Designing a minibinder against chloramphenicol phosphotransferase

We began with a helical minibinder of 93 residues, modelled against chloramphenicol phosphotransferase from Pseudomonadota. Every structure and binding effect here was inferred by computation, and none was observed experimentally.

Target: MNGNVIILNGASSAGKTTLSRCLQSTFSEVYLVCSLDAFWNMTPYDIPAGSKNFPNMKLALAKSVKALAETGHNVIVDIVFCGEKTYREMTSELSQLNLTLVKVECSLEELEKRELARGNRKVGLASSQYESVHRGVLYDLTVNTEKYSPEQCAQAILDSMD

Starting design: SEKEDKAYDEFDKALDEFLKKPFNQENIDKLREKVKKVADKYDVDKDMAFDFMQFAKFPARRHFRHLAKSKKEKETADELADILLNEGIAFFD

Here is the predicted structure of the unmutated complex.
């Protein structure tokens, strides 16, 4: 029987790592975490990596998650989409699985505070990145890790899977 | 394609130069501007430049965490790497 797949999509500052850990603690069944960071860290430190390999890493992650789920493992995926492009790639690879796609919101107010604190001259820069990450993506639910505790967000995800 | 390969080569050179400098917002901005110029020079897809800026997070985090001398410095490198990712796409809207 195939394992369940939960995809957490949002800006890297949106609290996905903490939420992933909390989800693992909340579920009674074991959930593995797959992240793009873990894939990059599999490379030997002393082998040069080129930028053209990065799109292939997202595809490699998608195919690995598919293999884990098809062998009965439950998986949490910690990733940042390039909007519709990544969405289509992920859903194409994972279309036959029990997939829950979660929007992990980082408040625009917090990103604006970071832009202001850095002296950034373009106030709308963070807003564009939010739009690009989520553009063309159809979600099963949304959580806001700034307004709600990691436990509340994890419970909302669990409840959506009933 | 050949133009995409040339763009990646110049992106990688820009990243190598960036890694030799202090990890801060000023140098992130300089990398972003250089990536924009390279993307324009070769007339490559803006998604390619977005993917490069996401990519840059990983070697930057590894490099500056290796240079870090404390837990706090490692946390700062992680924070700046997240900023690097979040800065990536907006200049190609």
């Amino acid at each position: 029987m195939n394992g369940n797949v939960i995809i957490l999509n949002g800006a890297s500052s949106a609290g996905k790592t903490t939420l992933s850990r909390c989800l693992q603690s909340t579920f009674s069944e074991v959930y593995l975490v797959c992240s793009l960071d873990a894939f990059w860290n599999m490379t030997p430190y002393d082998i040069p990596a080129g930028s053209k390999n990065f799109p292939n890493m997202k595809l490699a992650l998608a195919k690995s998650v598919k293999a884990l789920a098809e062998t009965g493992h439950n998986v949490i995926v910690d990733i940042v989409f390039c909007g519709e492009k990544t969405y289509r790639e992920m859903t194409s690879e994972l279309s036959q699985l029990n997939l829950t796609l979660v929007k992990v919101e980082c408040s625009l107010e917090e990103l604006e505070k970071r832009e202001l604190a850095r002296g950034n001259r373009k106030v709308g820069l963070a807003s564009s990145q939010y739009e690009s990450v989520h553009r063309g993506v159809l979600y099963d639910l949304t959580v806001n890790t700034e307004k709600y505790s990691p436990e509340q967000c994890a419970q909302a995800i669990l409840d959506s899977m009933d | 394609s050949e133009k995409e390969d040339k763009a990646y080569d110049e992106f990688d050179k820009a990243l190598d130069e960036f890694l030799k400098k202090p990890f801060n917002q000023e140098n992130i901005d300089k990398l972003r501007e250089k990536v924009k110029k390279v993307a324009d020079k070769y007339d490559v897809d803006k998604d390619m430049a977005f993917d490069f800026m996401q990519f840059a997070k990983f070697p930057a985090r590894r490099h500056f965490r290796h240079l870090a001398k404390s837990k706090k410095e490692k946390e700062t490198a992680d924070e700046l790497a997240d900023i690097l990712l979040n800065e990536g796409i907006a200049f190609f809207d």

The binder's third helix lay across the middle of the site, with F55 and F58 against the target's W40 and F54, and with D51 and Q54 bonded to the target's K58. Its first helix met the target's S51 and K52, while its fourth reached the target's S12 loop and the stretch from L125 to Q129. Each variant carried replacements in the binder and was compared with the parent sequence, the best design up to that point.

1. Our first variant, Q54S with E87Q, ranked lower. In the parent sequence, the binder's Q54 had rested against the target's F54 and hydrogen-bonded to its K58, while the binder's E87 touched the target's L125. Serine may have been too short to keep that bond, but the variant could not be placed reliably, and neither replacement could be blamed alone.

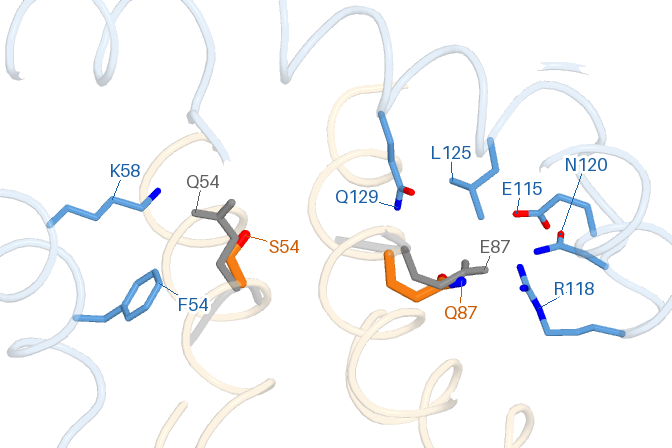
E87Q and Q54S near the target's F54, K58 and L125, with the variant laid onto the earlier pose, old side chains gray, new ones orange and target residues blue. Each close-up shows one of several predicted models, with close polar atoms joined by dashes; the description keeps to bonds found in a majority of the models.

2. With D82N, predicted affinity stayed about level. The aspartate had hydrogen-bonded to the target's S12, whereas the amide only grazed S12 and E115. A new salt bridge from the binder's D9 to the target's K52 may have compensated, but we kept the parent sequence.

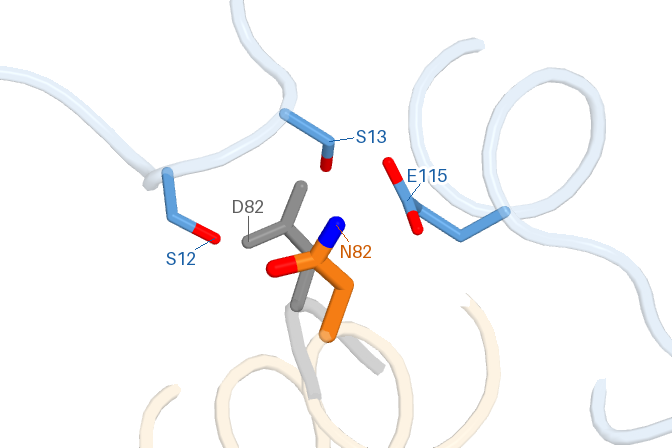
D82N beside the target's S12, S13 and E115.

3. D82I was predicted to weaken binding. Unlike aspartate or asparagine, isoleucine has no polar side-chain atoms to offer the target's S12, which may explain the result. No dependable pose emerged to confirm this.

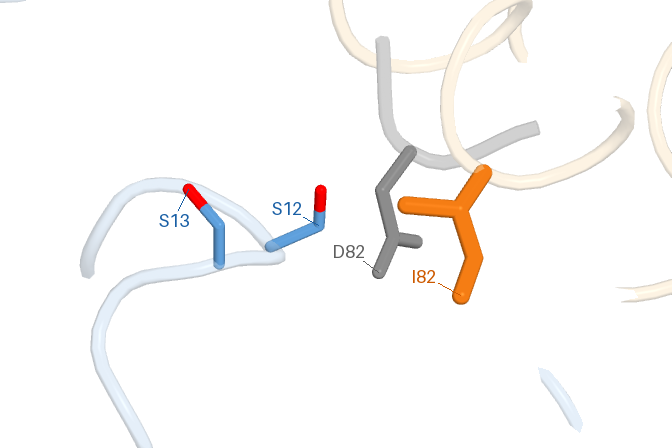
D82I with the target's S12 and S13.

4. The pair Y8E and E87V was expected to reduce affinity. It removed the ring that had lain along the target's S51 and K52, together with the glutamate beside the target's L125. Either loss could have mattered, and the variant's placement was too uncertain to say more.

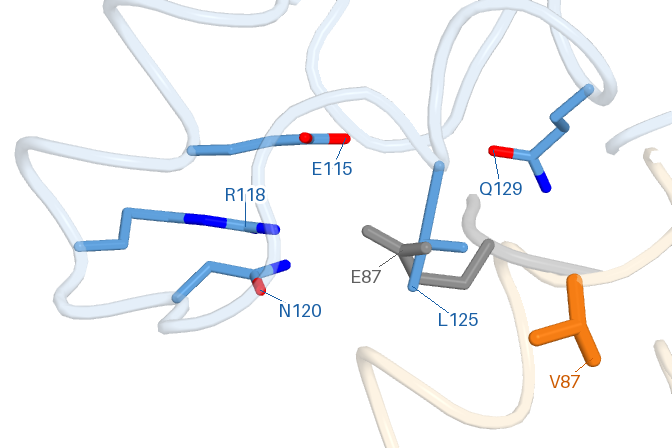
E87V among the target's E115, R118, N120, L125 and Q129.

5. Q25R left the ranking essentially unchanged. The glutamine, on the binder's second helix, had made no lasting contact. Arginine reached the target's V123 and hydrogen-bonded to the backbone of its R121, yet these additions brought no net benefit, and the replacement was set aside.

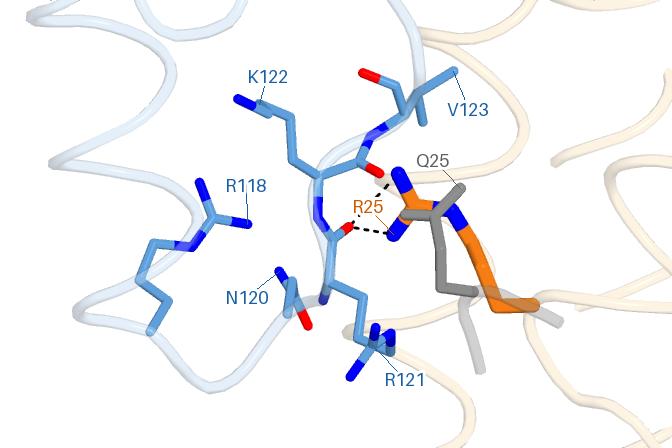
Q25R near the target's R118, R121 and V123.

6. Predicted affinity rose with Q25E and P59V, which gave us a new parent sequence. Neither original residue had held the target, and afterwards the glutamate only brushed the target's R118 while the valine made no steady contact. The binder shifted, however, and its D47 formed a salt bridge with the target's R135. An acid suits the nearby arginines, and removing proline can regularize a helix, but we could not separate these possible contributions.

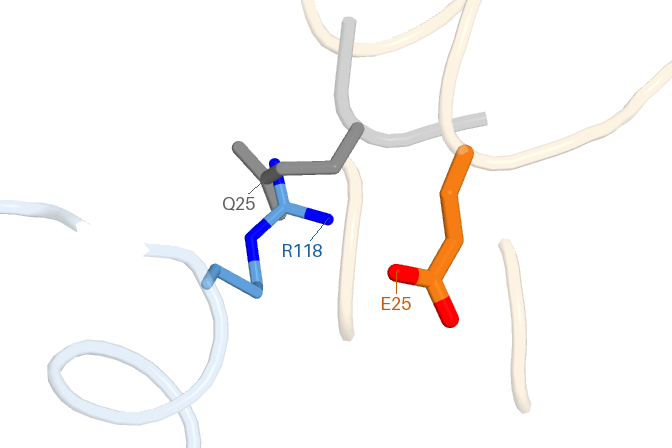
Q25E and the target's R118.

7. F50L was predicted to strengthen binding greatly and was carried forward. Phenylalanine had touched the target's C82 and S132, and leucine kept only C82. The binder moved again, bringing its Q54, F55 and F58 against the target's C82, A49 and L36, respectively. The smaller side chain probably let the third helix seat better, so the benefit appeared to come through its neighbors.

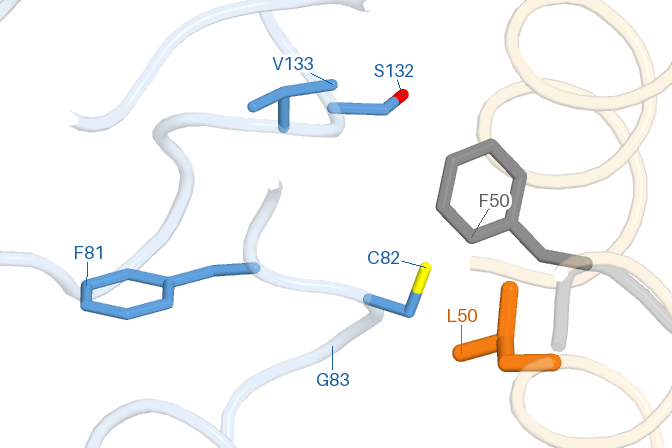
F50L beside the target's F81, C82 and S132.

8. The variant L85F ranked far lower. Leucine had lightly touched the target's S12 and C82, and the larger ring managed only a glancing contact with C82. Meanwhile the binder's Q54 lost its hold on the target's F54 and K58, and the binder's D5 lost its salt bridge to the target's K52. The extra bulk seemed to disturb the fit elsewhere.

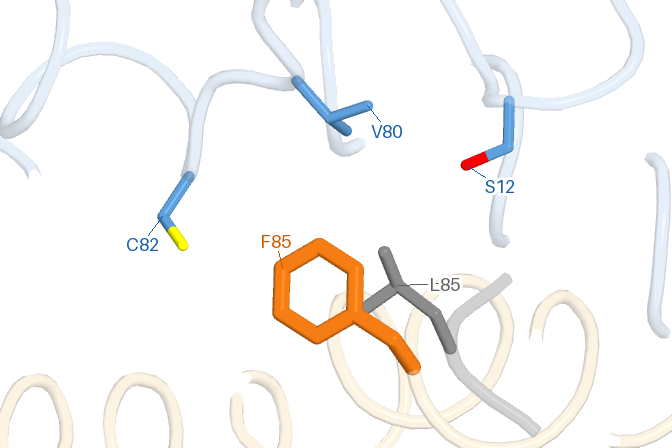
L85F with the target's S12, V80 and C82.

9. When N86S was combined with I89N, predicted affinity fell steeply. The binder's N86 had hydrogen-bonded to the backbone of the target's S12, and its I89 had nestled against the target's C82 and V133. In the shifted pose, both new residues merely skimmed other parts of the surface. A polar anchor and a hydrophobic one had gone together, leaving their separate costs unknown.

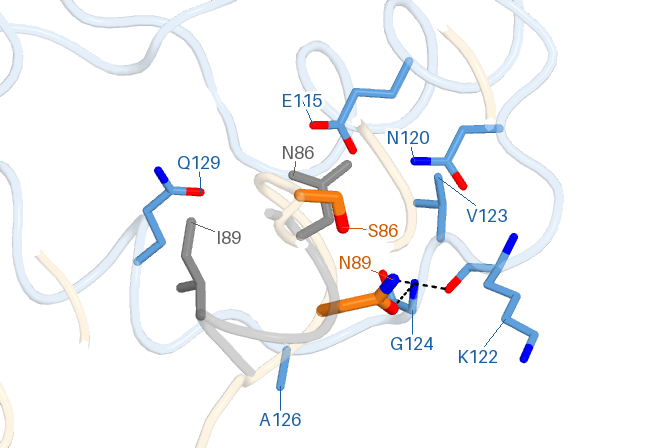
I89N and N86S near the target's E115, N120, K122 and Q129, with the old binder laid onto the new pose.

10. N86D was expected to enhance affinity, and this variant became the parent sequence. Aspartate kept asparagine's bond to the backbone of the target's S12, added bonds to the backbone and side chain of S13, and touched A11. A carboxylate accepts hydrogen bonds through both oxygens, which plausibly suited the loop's backbone amides and serine hydroxyl. The binder's H66 also gained a bond to the target's Y45.

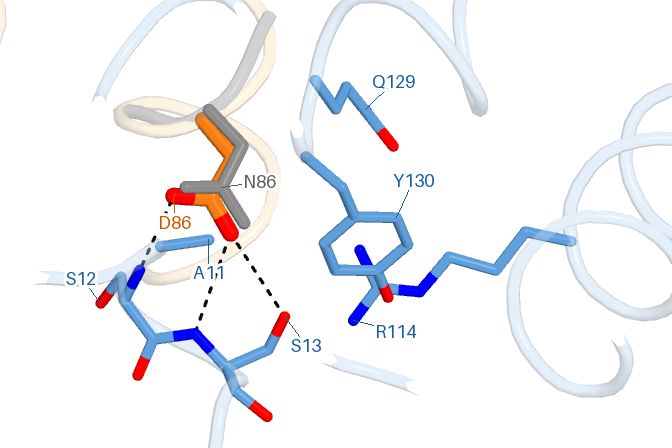
N86D at the target's A11, S12 and S13.

11. Together, E25Q and D43G were predicted to weaken binding. By now the binder's E25 formed salt bridges with the target's R118 and R121, whereas glutamine only leaned on the target's N120. Losing that charge pairing was a likely cause. Position 43 made no steady contact in either form, though glycine could have loosened the binder's loop.

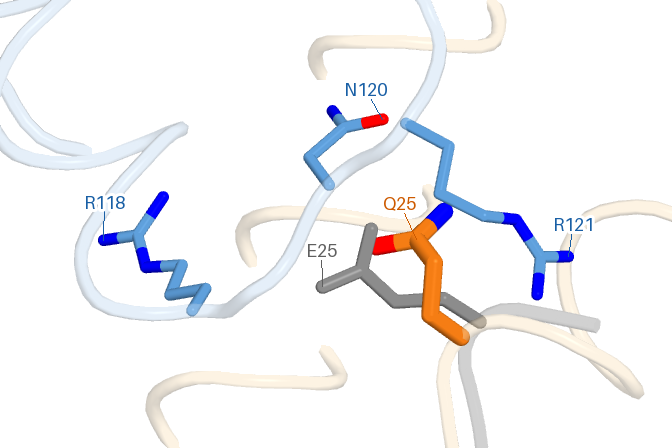
E25Q with the target's R118, N120 and R121.

12. D82N, made in the current parent sequence, ranked much lower. Aspartate had bonded to the target's S12 and lain against S13, while asparagine hardly reached either. The binder shifted, and its V59 and R62 lost contacts with the target's W40. Since the same replacement had been neutral earlier, the value of this aspartate apparently depended on the surrounding interface.

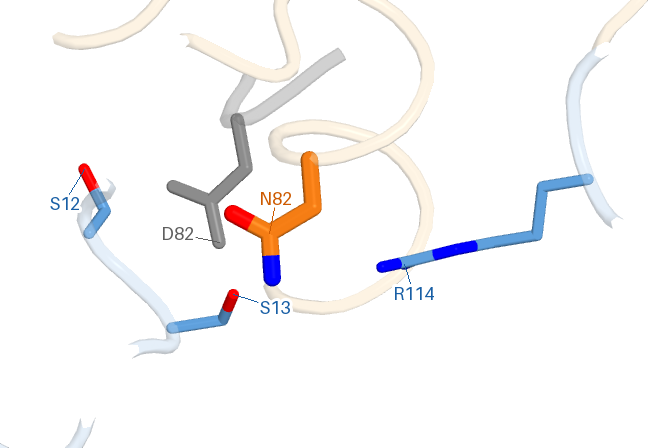
D82N near the target's S12, S13 and R114.

13. D12T with R32E was expected to reduce affinity substantially. Threonine lost the hydrogen bond from the binder's D12 to the target's S51, and the binder's F52 left that serine too. Reversing the charge at binder position 32 removed a like-charge pairing with the target's R121 but created no lasting contact. The loss around S51 may have dominated, although neither replacement was tested alone.

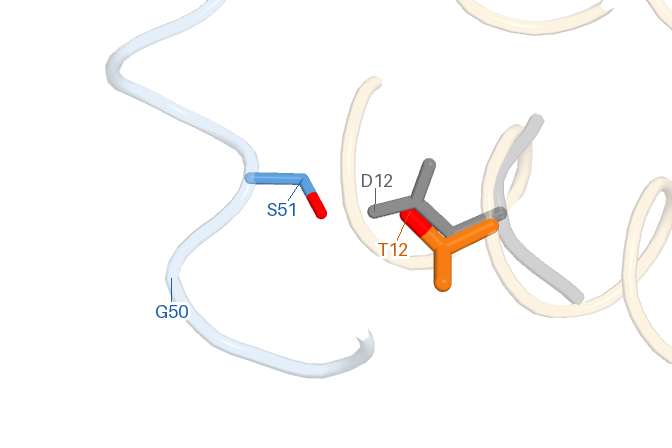
D12T beside the target's G50 and S51.

14. A large fall in predicted affinity followed D86N and A90S. The binder's D86 had gripped the target's S12 and S13, and its A90 had sat against the target's S128 and Q129. Neither new residue kept a steady contact. This agreed with the earlier preference for aspartate at 86, though the serine may have added to the cost.

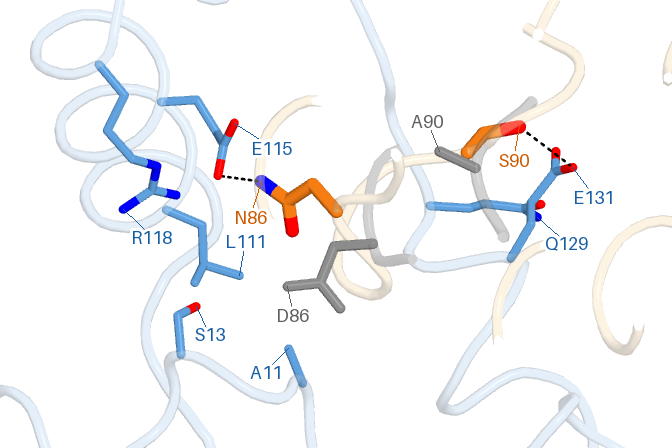
D86N and A90S near the target's A11, S13, R118 and Q129.

15. F58K ranked lower. The binder's phenylalanine had lain among the target's L36, D37, W40 and F54. Lysine still touched the hydrophobic members of that group and formed a salt bridge with D37. Evidently the charge pair did not make up for the ring, perhaps because a thin, charged chain filled this largely nonpolar site poorly.

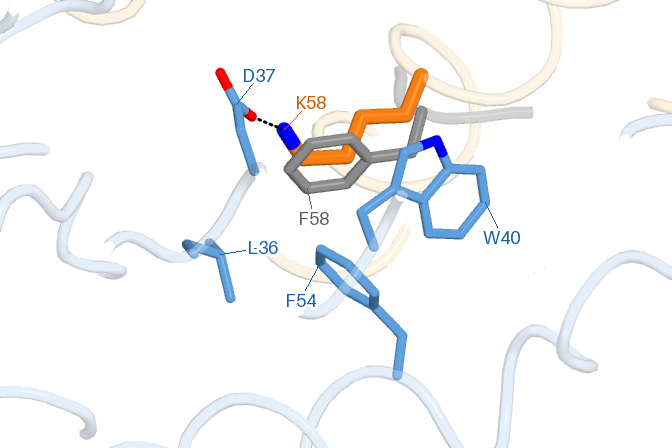
F58K among the target's L36, D37, W40 and F54.

16. H66R with D82N was predicted to weaken binding. Arginine stayed against the target's Y45 but lacked histidine's hydrogen bond, and asparagine touched the target's S12 without bonding to it. Because D82N alone had already done worse on this parent sequence, the drop could not be assigned to H66R.

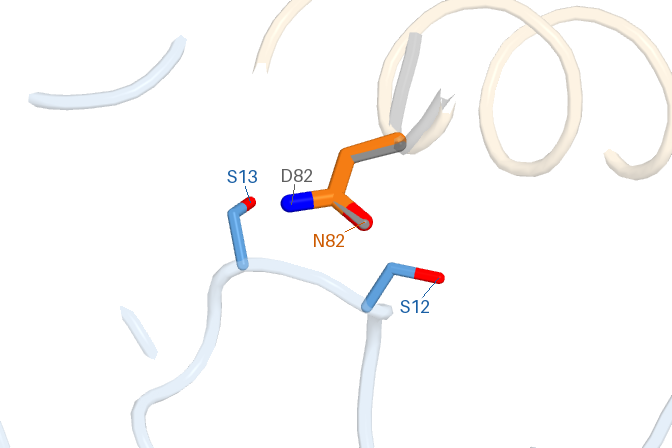
D82N with the target's S12 and S13.

The best design overall was variant 10, carrying Q25E, F50L, P59V and N86D. It ranked far higher than the starting design, and its interface was predicted with confidence.

Final design: SEKEDKAYDEFDKALDEFLKKPFNEENIDKLREKVKKVADKYDVDKDMALDFMQFAKFVARRHFRHLAKSKKEKETADELADILLDEGIAFFD

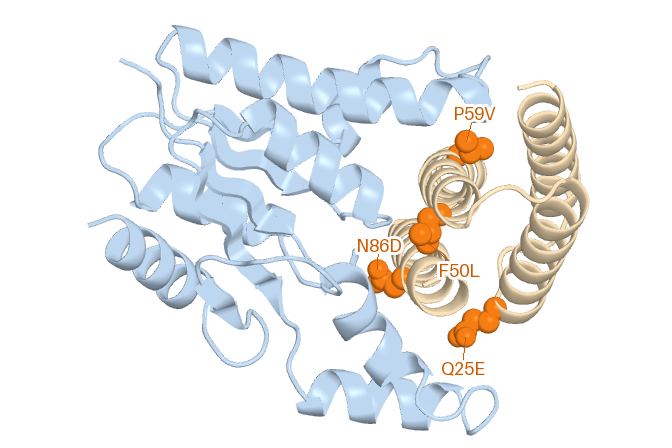
The whole final complex, with the target pale blue, the binder pale orange and side chains that differ from the start as orange spheres.

So what did this target want? At the center, the predictions favored hydrophobic side chains of the right size. The binder's F55 and F58 covered the target's W40 and F54, with V59 beside W40, while L50 and I89 met the target's C82 and L85 met its V80. Leucine was preferred to phenylalanine at both binder positions 50 and 85, and phenylalanine to lysine at 58.

Around that core, the predictions favored well-placed acids, most clearly the binder's D82 and D86 at the target's S12 and S13 loop. With less direct evidence, they also supported keeping the binder's E25 near the target's R118 and R121, its D12 at the target's S51, and its Q54 at the target's K58. They argued against extra bulk beside the target's C82, against neutralizing the aspartates once both held the serine loop, and against trading a well-seated aromatic ring for a salt bridge.